Biochemist: The target is a DUF1359 domain-containing protein from Strongyloides stercoralis.

Target sequence: MASSKVYKTSPDFVKKIKELILLEKERQTLINELDIYLIGLRDSMRHIVELEAEKMGVCWPSSLEERGYRDISITFVLSGLTKCEELINRIKKNYNMSKKLEELLKKC

Starting nanobody binder, numbered sequentially: QVQLVESGGGLVQAGGSLRLSCAASGRIPRNYYIGWFRQAPGKERDIVAAIRWSLDLTYYADSVKGRFTISRDNAKNTVYLQMNSLKPEDTAVYYCNAHGYSSDSGSSYSSWGQGTQVTVSS

This is the structural model for those sequences.
């Protein structure tokens, strides 16, 4: 009975709105970070593929230096994929929290 | 082109520590890595550690894992190699390397520093 359809400015309502704004900002930051890792993955994979193509007809890696470049790129692909999975899971969790909070606000 | 200058090498007793620095002049593309290679007399230049310039991704050779730590300071455009628990077999000239693939040119790019001597006495 205390709820008034005219007054949705209670401190709890304002607090929930602020929380949604923070969740949205965090989600955008996570999406931006994921994009950076995806670009890094693409470039590391291209480097491995292009080096392999350049070395057709020649044993590759042909030196410890070239082996180093390959091992670095493979490691970055593998660890980059792990980071992408972590970021995707955090984005999903953030989105679910946002939807839950939106539903609570609708009940007001 | 990126120019690289190494510093911090020297003579140290086994078990000791040194910190190498690699200062870069110019902009390092985000997809590049900065790495450390080392070359002992009569041997090929071999990878030690690398860090992706704009990501929290690192690589360490098995022989240095747990003893060496690579890091970067983007504000100073500098990469560091903290070397702990040094062994005589770590004796080498240490080279800083900036390396990446350019899709615009369809080829890889490498730039090397002049090298800094690290000598570990027993």
């Amino acid at each position: 009975m205390a709820s008034s359809k005219v007054y949705k400015t209670s401190p709890d309502f304002v607090k929930k709105i602020k929380e949604l704004i923070l969740l949205e900002k965090e989600r955008q930051t996570l999406i931006n970070e994921l994009d950076i890792y995806l670009i890094g993955l693409r470039d590391s994979m291209r480097h491995i593929v292009e080096l392999e193509a350049e070395k057709m007809g020649v044993c590759w890696p042909s030196s410890l230096e070239e082996r180093g470049y390959r091992d670095i790129s493979i490691t970055f692909v593998l660890s980059g994929l792990t980071k992408c999975e972590e970021l995707i899971n955090r984005i999903k969790k953030n989105y679910n929290m946002s939807k839950k909070l939106e539903e609570l606000l609708k009940k007001c | 082109q990126v120019q690289l200058v190494e510093s911090g090498g020297g003579l140290v007793q086994a078990g000791g520590s040194l910190r190498l620095s690699c200062a870069a002049s110019g902009r390092i593309p985000r997809n590049y890595y900065i790495g450390w290679f080392r070359q002992a007399p009569g041997k090929e230049r071999d990878i030690v550690a690398a860090i992706r310039w704009s990501l929290d991704l690192t690589y360490y050779a098995d022989s240095v894992k747990g003893r060496f730590t690579i890091s970067r300071d983007n504000a100073k455009n500098t990469v560091y190699l903290q070397m702990n628990s040094l062994k005589p077999e770590d004796t080498a000239v240490y080279y800083c390397n900036a390396h990446g693939y350019s899709s615009d040119s369809g080829s890889s790019y490498s730039s090397w520093g002049q090298g800094t001597q690290v000598t570990v006495s027993s």

Structural biologist: The structures are computed, so every effect on binding is a prediction rather than a measurement.

Biochemist: The first step puts R30V in the binder's CDR1 and A50M in CDR2. What outcome would you anticipate?

Structural biologist: A predicted decline. R30 has no steady contact, while A50 rests against target I72. The variant has no reliable pose, so its contacts are unknown. Methionine may crowd I72, but either substitution could be responsible. The starting design remains the template.

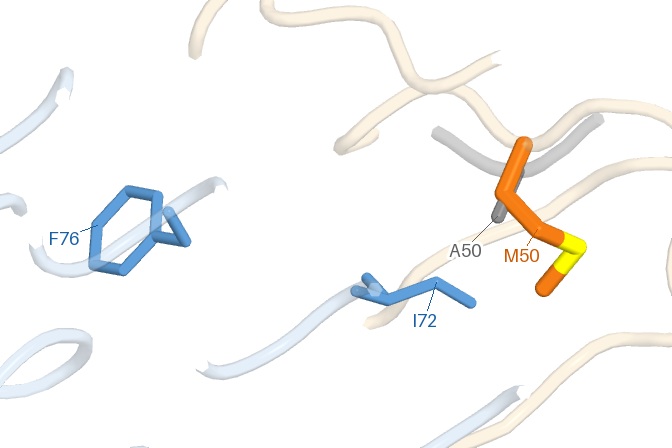
A50M near target I72 and F76, with the old side chain gray, the new one orange and target residues blue. The close-ups each come from a single predicted structure, whose polar contacts are dashed; the text counts only contacts that most of the models share.

Biochemist: What is the verdict on R52S with Y59F, both in CDR2?

Structural biologist: Beneficial, by prediction. R52 hydrogen-bonds to target S44 and the G40 backbone, and lies against G40 and F76. Serine keeps only the F76 contact, and binder N31 leaves target D43. F59 covers target D71, I72 and T75 just as tyrosine does. The lost contacts don't explain a gain, though shedding a charge and a hydroxyl may suit this greasy patch. Both substitutions enter the template, with neither credited alone.

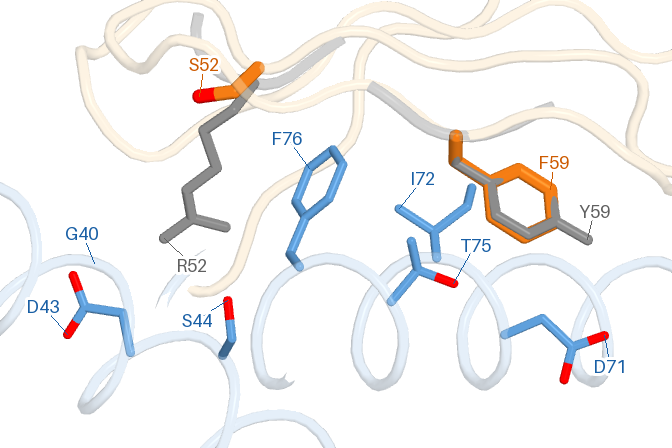
R52S and Y59F with target G40, S44, D71, I72, T75 and F76.

Biochemist: Is the S52W variant a poorer binder than that template?

Structural biologist: Yes, it is predicted to be poorer. Tryptophan touches target I72 as well as serine's partner, F76. Binder R30, N31 and R45 also gain contacts, but binder Y33 loses F76. I infer that the large ring displaces a useful neighbor, so S52 stays.

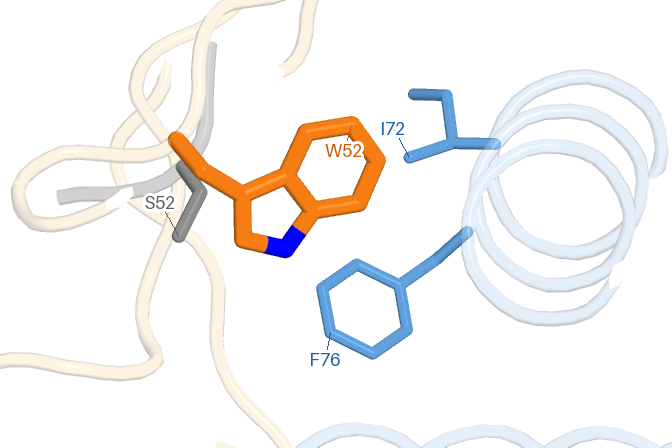
S52W beside target I72 and F76.

Biochemist: Which direction does affinity move with S108H, in CDR3?

Structural biologist: Predicted affinity stays about where it is. Serine grazes target H47, and histidine grazes target E54 instead. Trading one marginal contact for another seems to matter little, and the template keeps serine.

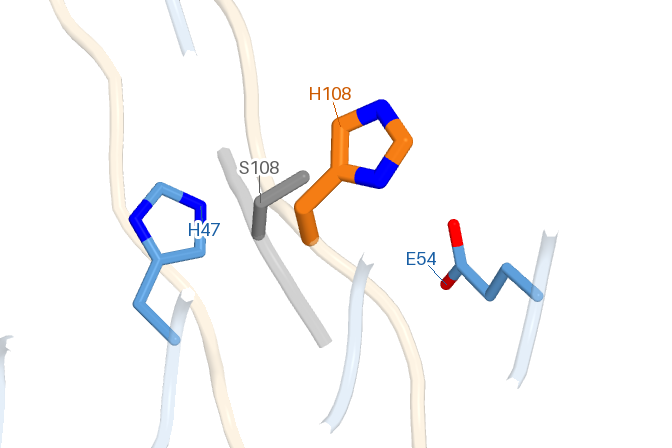
S108H with target H47 and E54.

Biochemist: True or false: L57R with F59W, in CDR2, would outperform the template.

Structural biologist: False, it is predicted to underperform badly. L57 nestles among target Y37, F76, S79 and G80, and F59 covers target D71, I72 and T75. The variant cannot be placed with confidence. A charge in leucine's largely nonpolar site could hurt, as could a bulkier ring at 59, but this step can't separate them. Neither is kept.

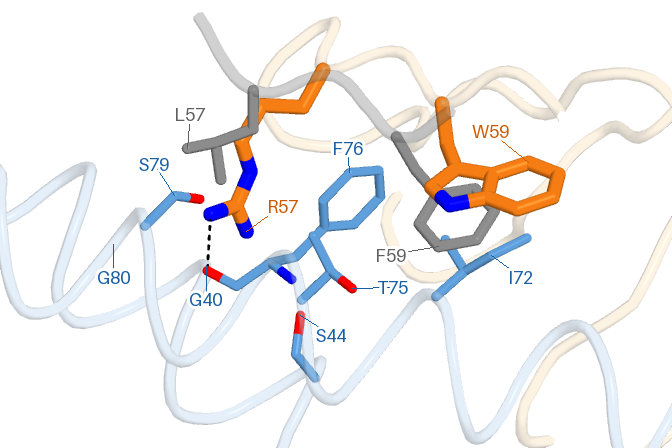
L57R and F59W near target I72, T75, F76, S79 and G80.

Biochemist: Any binding penalty from L55M with L57S, in the same loop?

Structural biologist: Yes, a predicted penalty. L55 touches target I36 and Y37, whereas methionine reaches only Y37. Serine at 57 keeps target F76 and hydrogen-bonds to S79, but gives up Y37 and G80. The new bond probably cannot repay the nonpolar contact lost across the two positions. Both leucines stay.

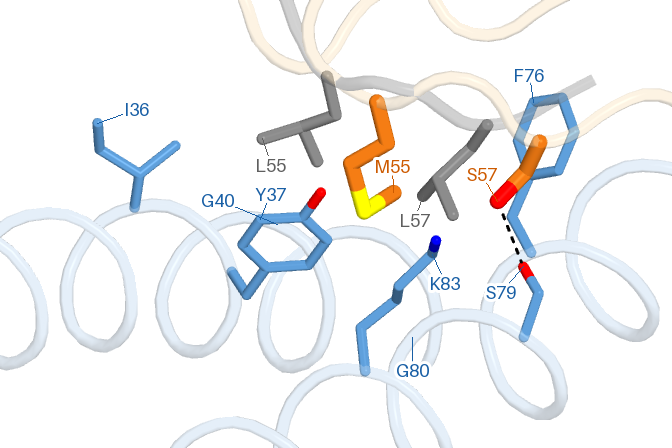
L55M and L57S with target I36, Y37, F76, S79 and G80.

Biochemist: What would you expect from F59Y together with Y101P in CDR3?

Structural biologist: Essentially no predicted change. Tyrosine at 59 meets the same target residues as phenylalanine. Y101 spreads over target R46, H47 and E50, while proline keeps only H47, and binder N31 regains target D43. The broad reach of Y101 looks dispensable, unless the changes offset each other. The template stands.

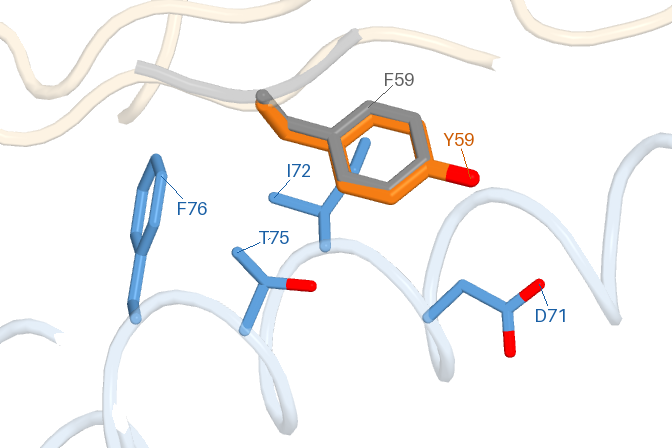
F59Y against target D71, I72, T75 and F76.

Biochemist: And the verdict on F59W alone?

Structural biologist: Strongly detrimental in the prediction. Tryptophan keeps target I72 and T75 but trades D71 for F76. Binder Y33 leaves target I72 and hydrogen-bonds to S44 and S73, while framework E44 loses its hold on target L64. Such distant changes suggest that the larger ring shifts how the whole binder sits. It could also account for the decline alongside L57R, so arginine's own effect is unknown. F59 stays.

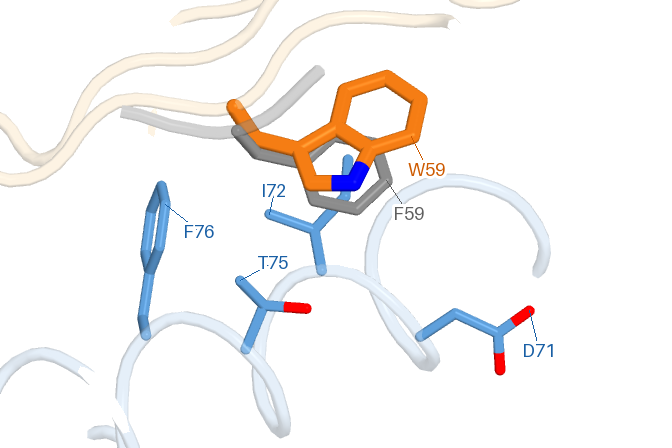
F59W with target D71, I72, T75 and F76.

Biochemist: Does S108D make a poorer binder than the template?

Structural biologist: No, an equivalent one, as modeled. Aspartate turns serine's faint contact with target H47 into a hydrogen bond. At the edge of an interface, such a bond may only replace bonds to water. The substitution is not carried forward.

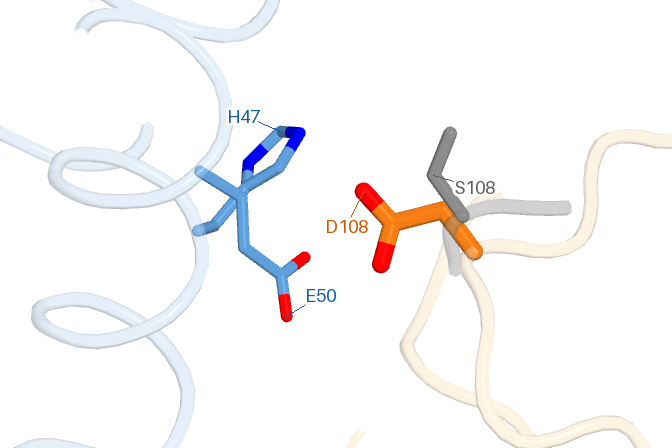
S108D near target H47 and E50.

Biochemist: Which way does affinity go with F59Y and Y101F?

Structural biologist: Nowhere much, by prediction. Both rings keep their target partners: D71, I72 and T75 for position 59, and R46, H47 and E50 for 101. Neither hydroxyl seems important. Tyrosine's return at 59 has now been tolerated twice, which hints that R52S drives the earlier gain, without isolating it. The template is unchanged.

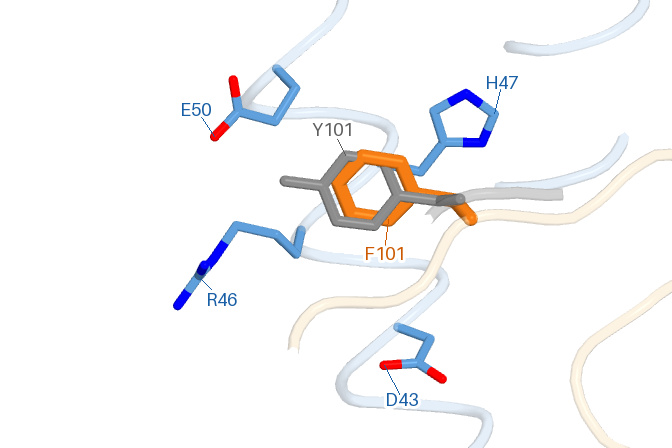
Y101F with target D43, R46, H47 and E50.

Biochemist: True or false: D56E in CDR2 with S110K in CDR3 would beat the template.

Structural biologist: False, the two are predicted to roughly tie. Position 56 hydrogen-bonds to target Y37 through its backbone, which either side chain allows. Lysine swaps the S110 hydrogen bond to target Y69 for a salt bridge with target E65. Binder R45 loses its own bridge to E65, so the acid may simply be changing partners. Binder N31 also touches target D43. Neither substitution is kept.

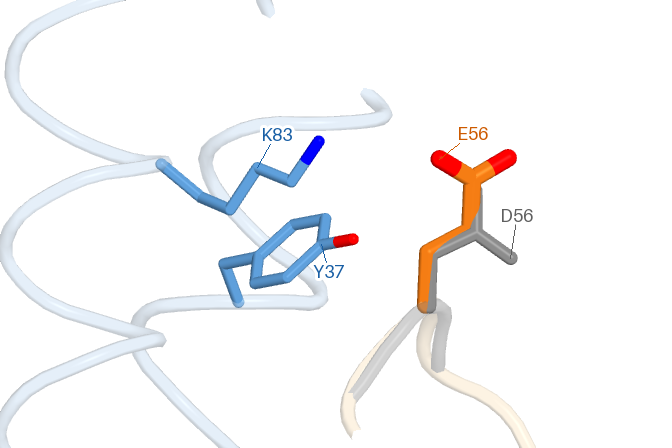
D56E near target Y37 and K83.

Biochemist: Is there a penalty for L57W?

Structural biologist: None is predicted, and no bonus either. Tryptophan keeps all of leucine's target partners and adds G40. Binder L55 loses target I36, D56 trades its backbone bond to target Y37 for a side-chain bond and packing, and N31 touches target D43. The site apparently has room for a large hydrophobic group, with gains and losses balancing. L57 stays.

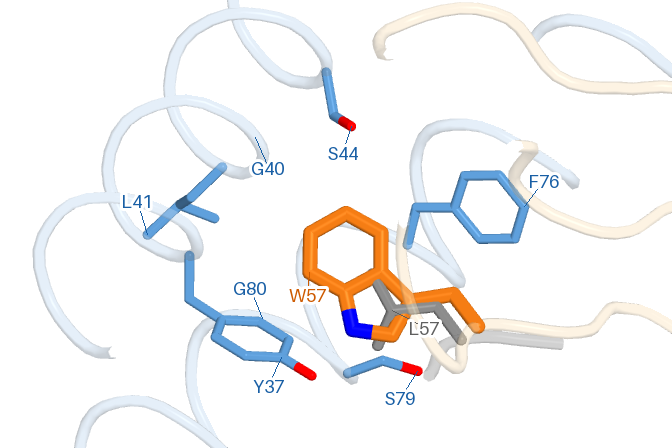
L57W among target Y37, G40, F76, S79 and G80.

Biochemist: What do you anticipate from T58M in CDR2 with N97F in CDR3?

Structural biologist: About the same predicted binding. Threonine and methionine both only skim target T75 and F76. Phenylalanine at 97 settles against target Y69, which asparagine hardly reaches, but binder S110 loses its hydrogen bond to Y69 and R45 its salt bridge to target E65. These effects may cancel, and the template stays as it is.

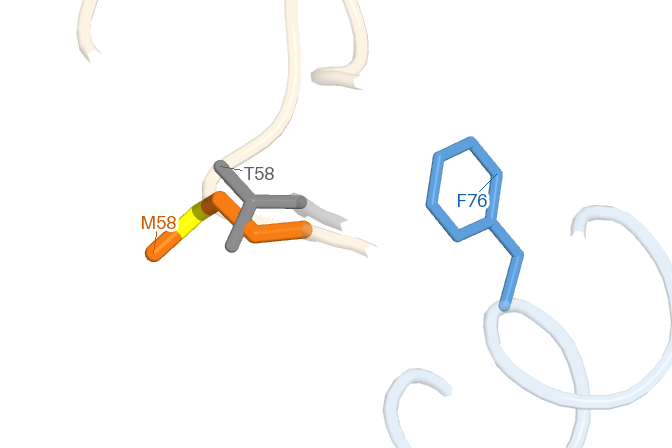
T58M near target F76.

Biochemist: Your verdict on S108T?

Structural biologist: Neutral, as computed. Threonine brushes target H47 as lightly as serine does. With histidine and aspartate also making little difference, position 108 looks peripheral. Serine remains.

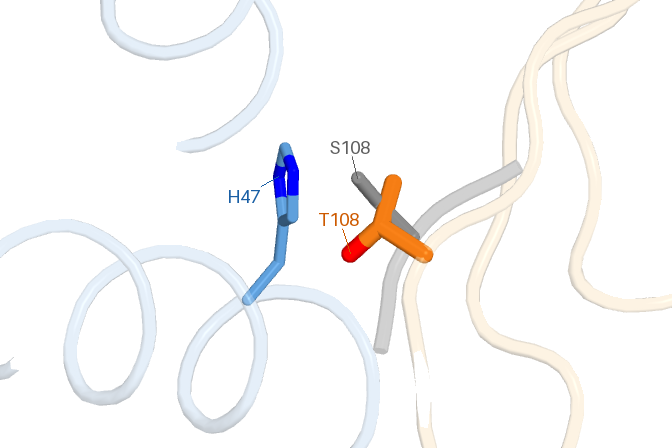
S108T beside target H47.

Biochemist: Is the variant with L57V and S110I poorer than the template?

Structural biologist: Yes, far poorer in the prediction. Valine keeps target F76 and S79 but loses Y37 and G80. Isoleucine rests on target Y69, replacing serine's hydrogen bond. New contacts from binder N31, H99 and S108 don't rescue it. I suspect valine is too short, since serine at 57 loses the same partners while tryptophan holds them. Both shorter residues come with a second substitution, though, so S110I may share the blame. Neither is kept.

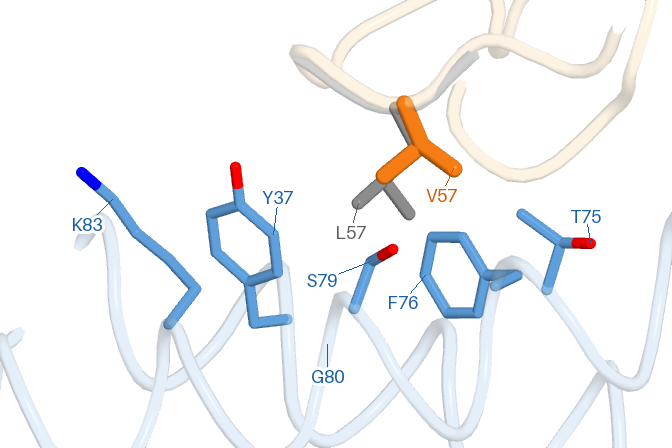
L57V with target Y37, F76, S79 and G80.

Biochemist: Which direction does affinity take with F59S?

Structural biologist: Downward, by prediction. Serine still touches target I72 and T75 but lacks phenylalanine's reach to D71, and probably covers much less surface. Since tryptophan also does poorly, a six-membered ring seems the best fit. The template keeps F59.

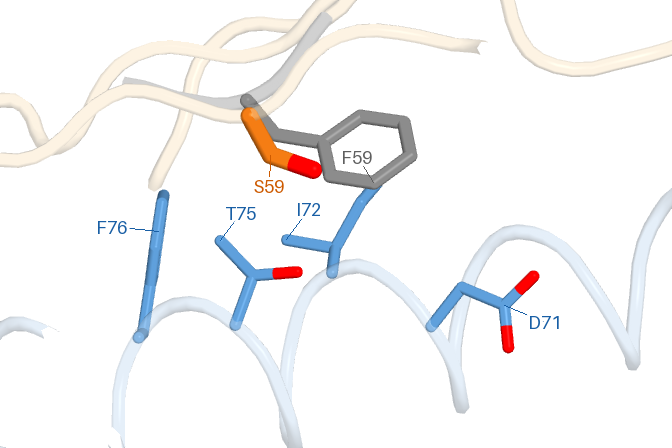
F59S with target D71, I72, T75 and F76.

Biochemist: True or false: H99N, in CDR3, would outperform the template.

Structural biologist: True, it is predicted to bind better. In the template, H99 leans on target H47 and Y69, whereas asparagine hydrogen-bonds to H47. Binder Y33 now reaches H47 too, and N31 hydrogen-bonds to target D43, although S110 loses its bond to target Y69. Histidine bonds to H47 in the starting design, so that bond alone may not explain the gain. The smaller amide may also let CDR1 settle closer. H99N joins the template.

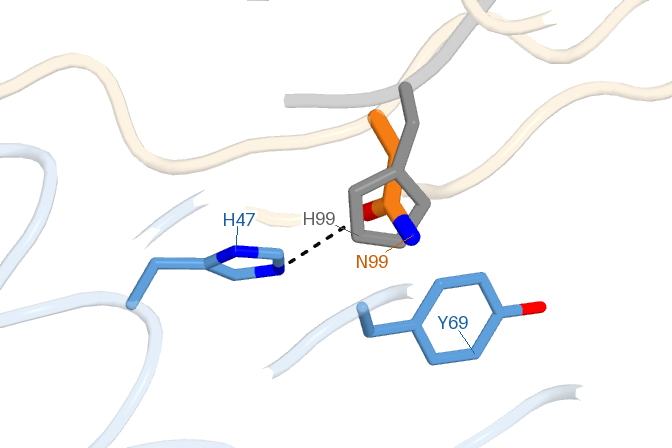
H99N with target H47 and Y69.

Biochemist: Which design is best overall?

Structural biologist: The one carrying R52S, Y59F and H99N. It is predicted to bind far better than the start, with moderate confidence in the modeled interface.

Final sequence: QVQLVESGGGLVQAGGSLRLSCAASGRIPRNYYIGWFRQAPGKERDIVAAISWSLDLTFYADSVKGRFTISRDNAKNTVYLQMNSLKPEDTAVYYCNANGYSSDSGSSYSSWGQGTQVTVSS

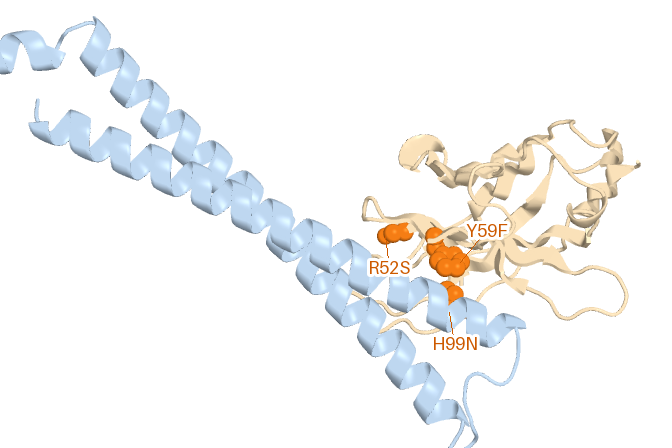
The final complex, with the target pale blue, the binder pale orange and side chains that differ from the start as orange spheres.

Biochemist: So what does this target want from a binder?

Structural biologist: The predictions favor close-fitting nonpolar cover of its helical surface around Y37, I72 and F76, much of it from CDR2. Binder position 59 does best with phenylalanine or tyrosine. Position 57 appears to need a hydrophobic side chain long enough to span target Y37 to G80, such as leucine or tryptophan. Serine suits 52, and the best design retains A50 and L55.

Near target H47, the predictions favor a compact hydrogen-bonding asparagine at binder 99, with N31 engaging target D43. Binder Y33 and framework F37, E44, R45, I47 and W112 also support the modeled interface, but are never varied. Positions 56, 58, 97, 101 and 108 seem tolerant of the substitutions tried.

The predictions argue against tryptophan at 52 or 59, serine at 59 and, less certainly, short side chains at 57 or the pairing of R30V with A50M. An added hydrogen bond or salt bridge at the rim brings no predicted gain here, so fit at the center appears to matter more.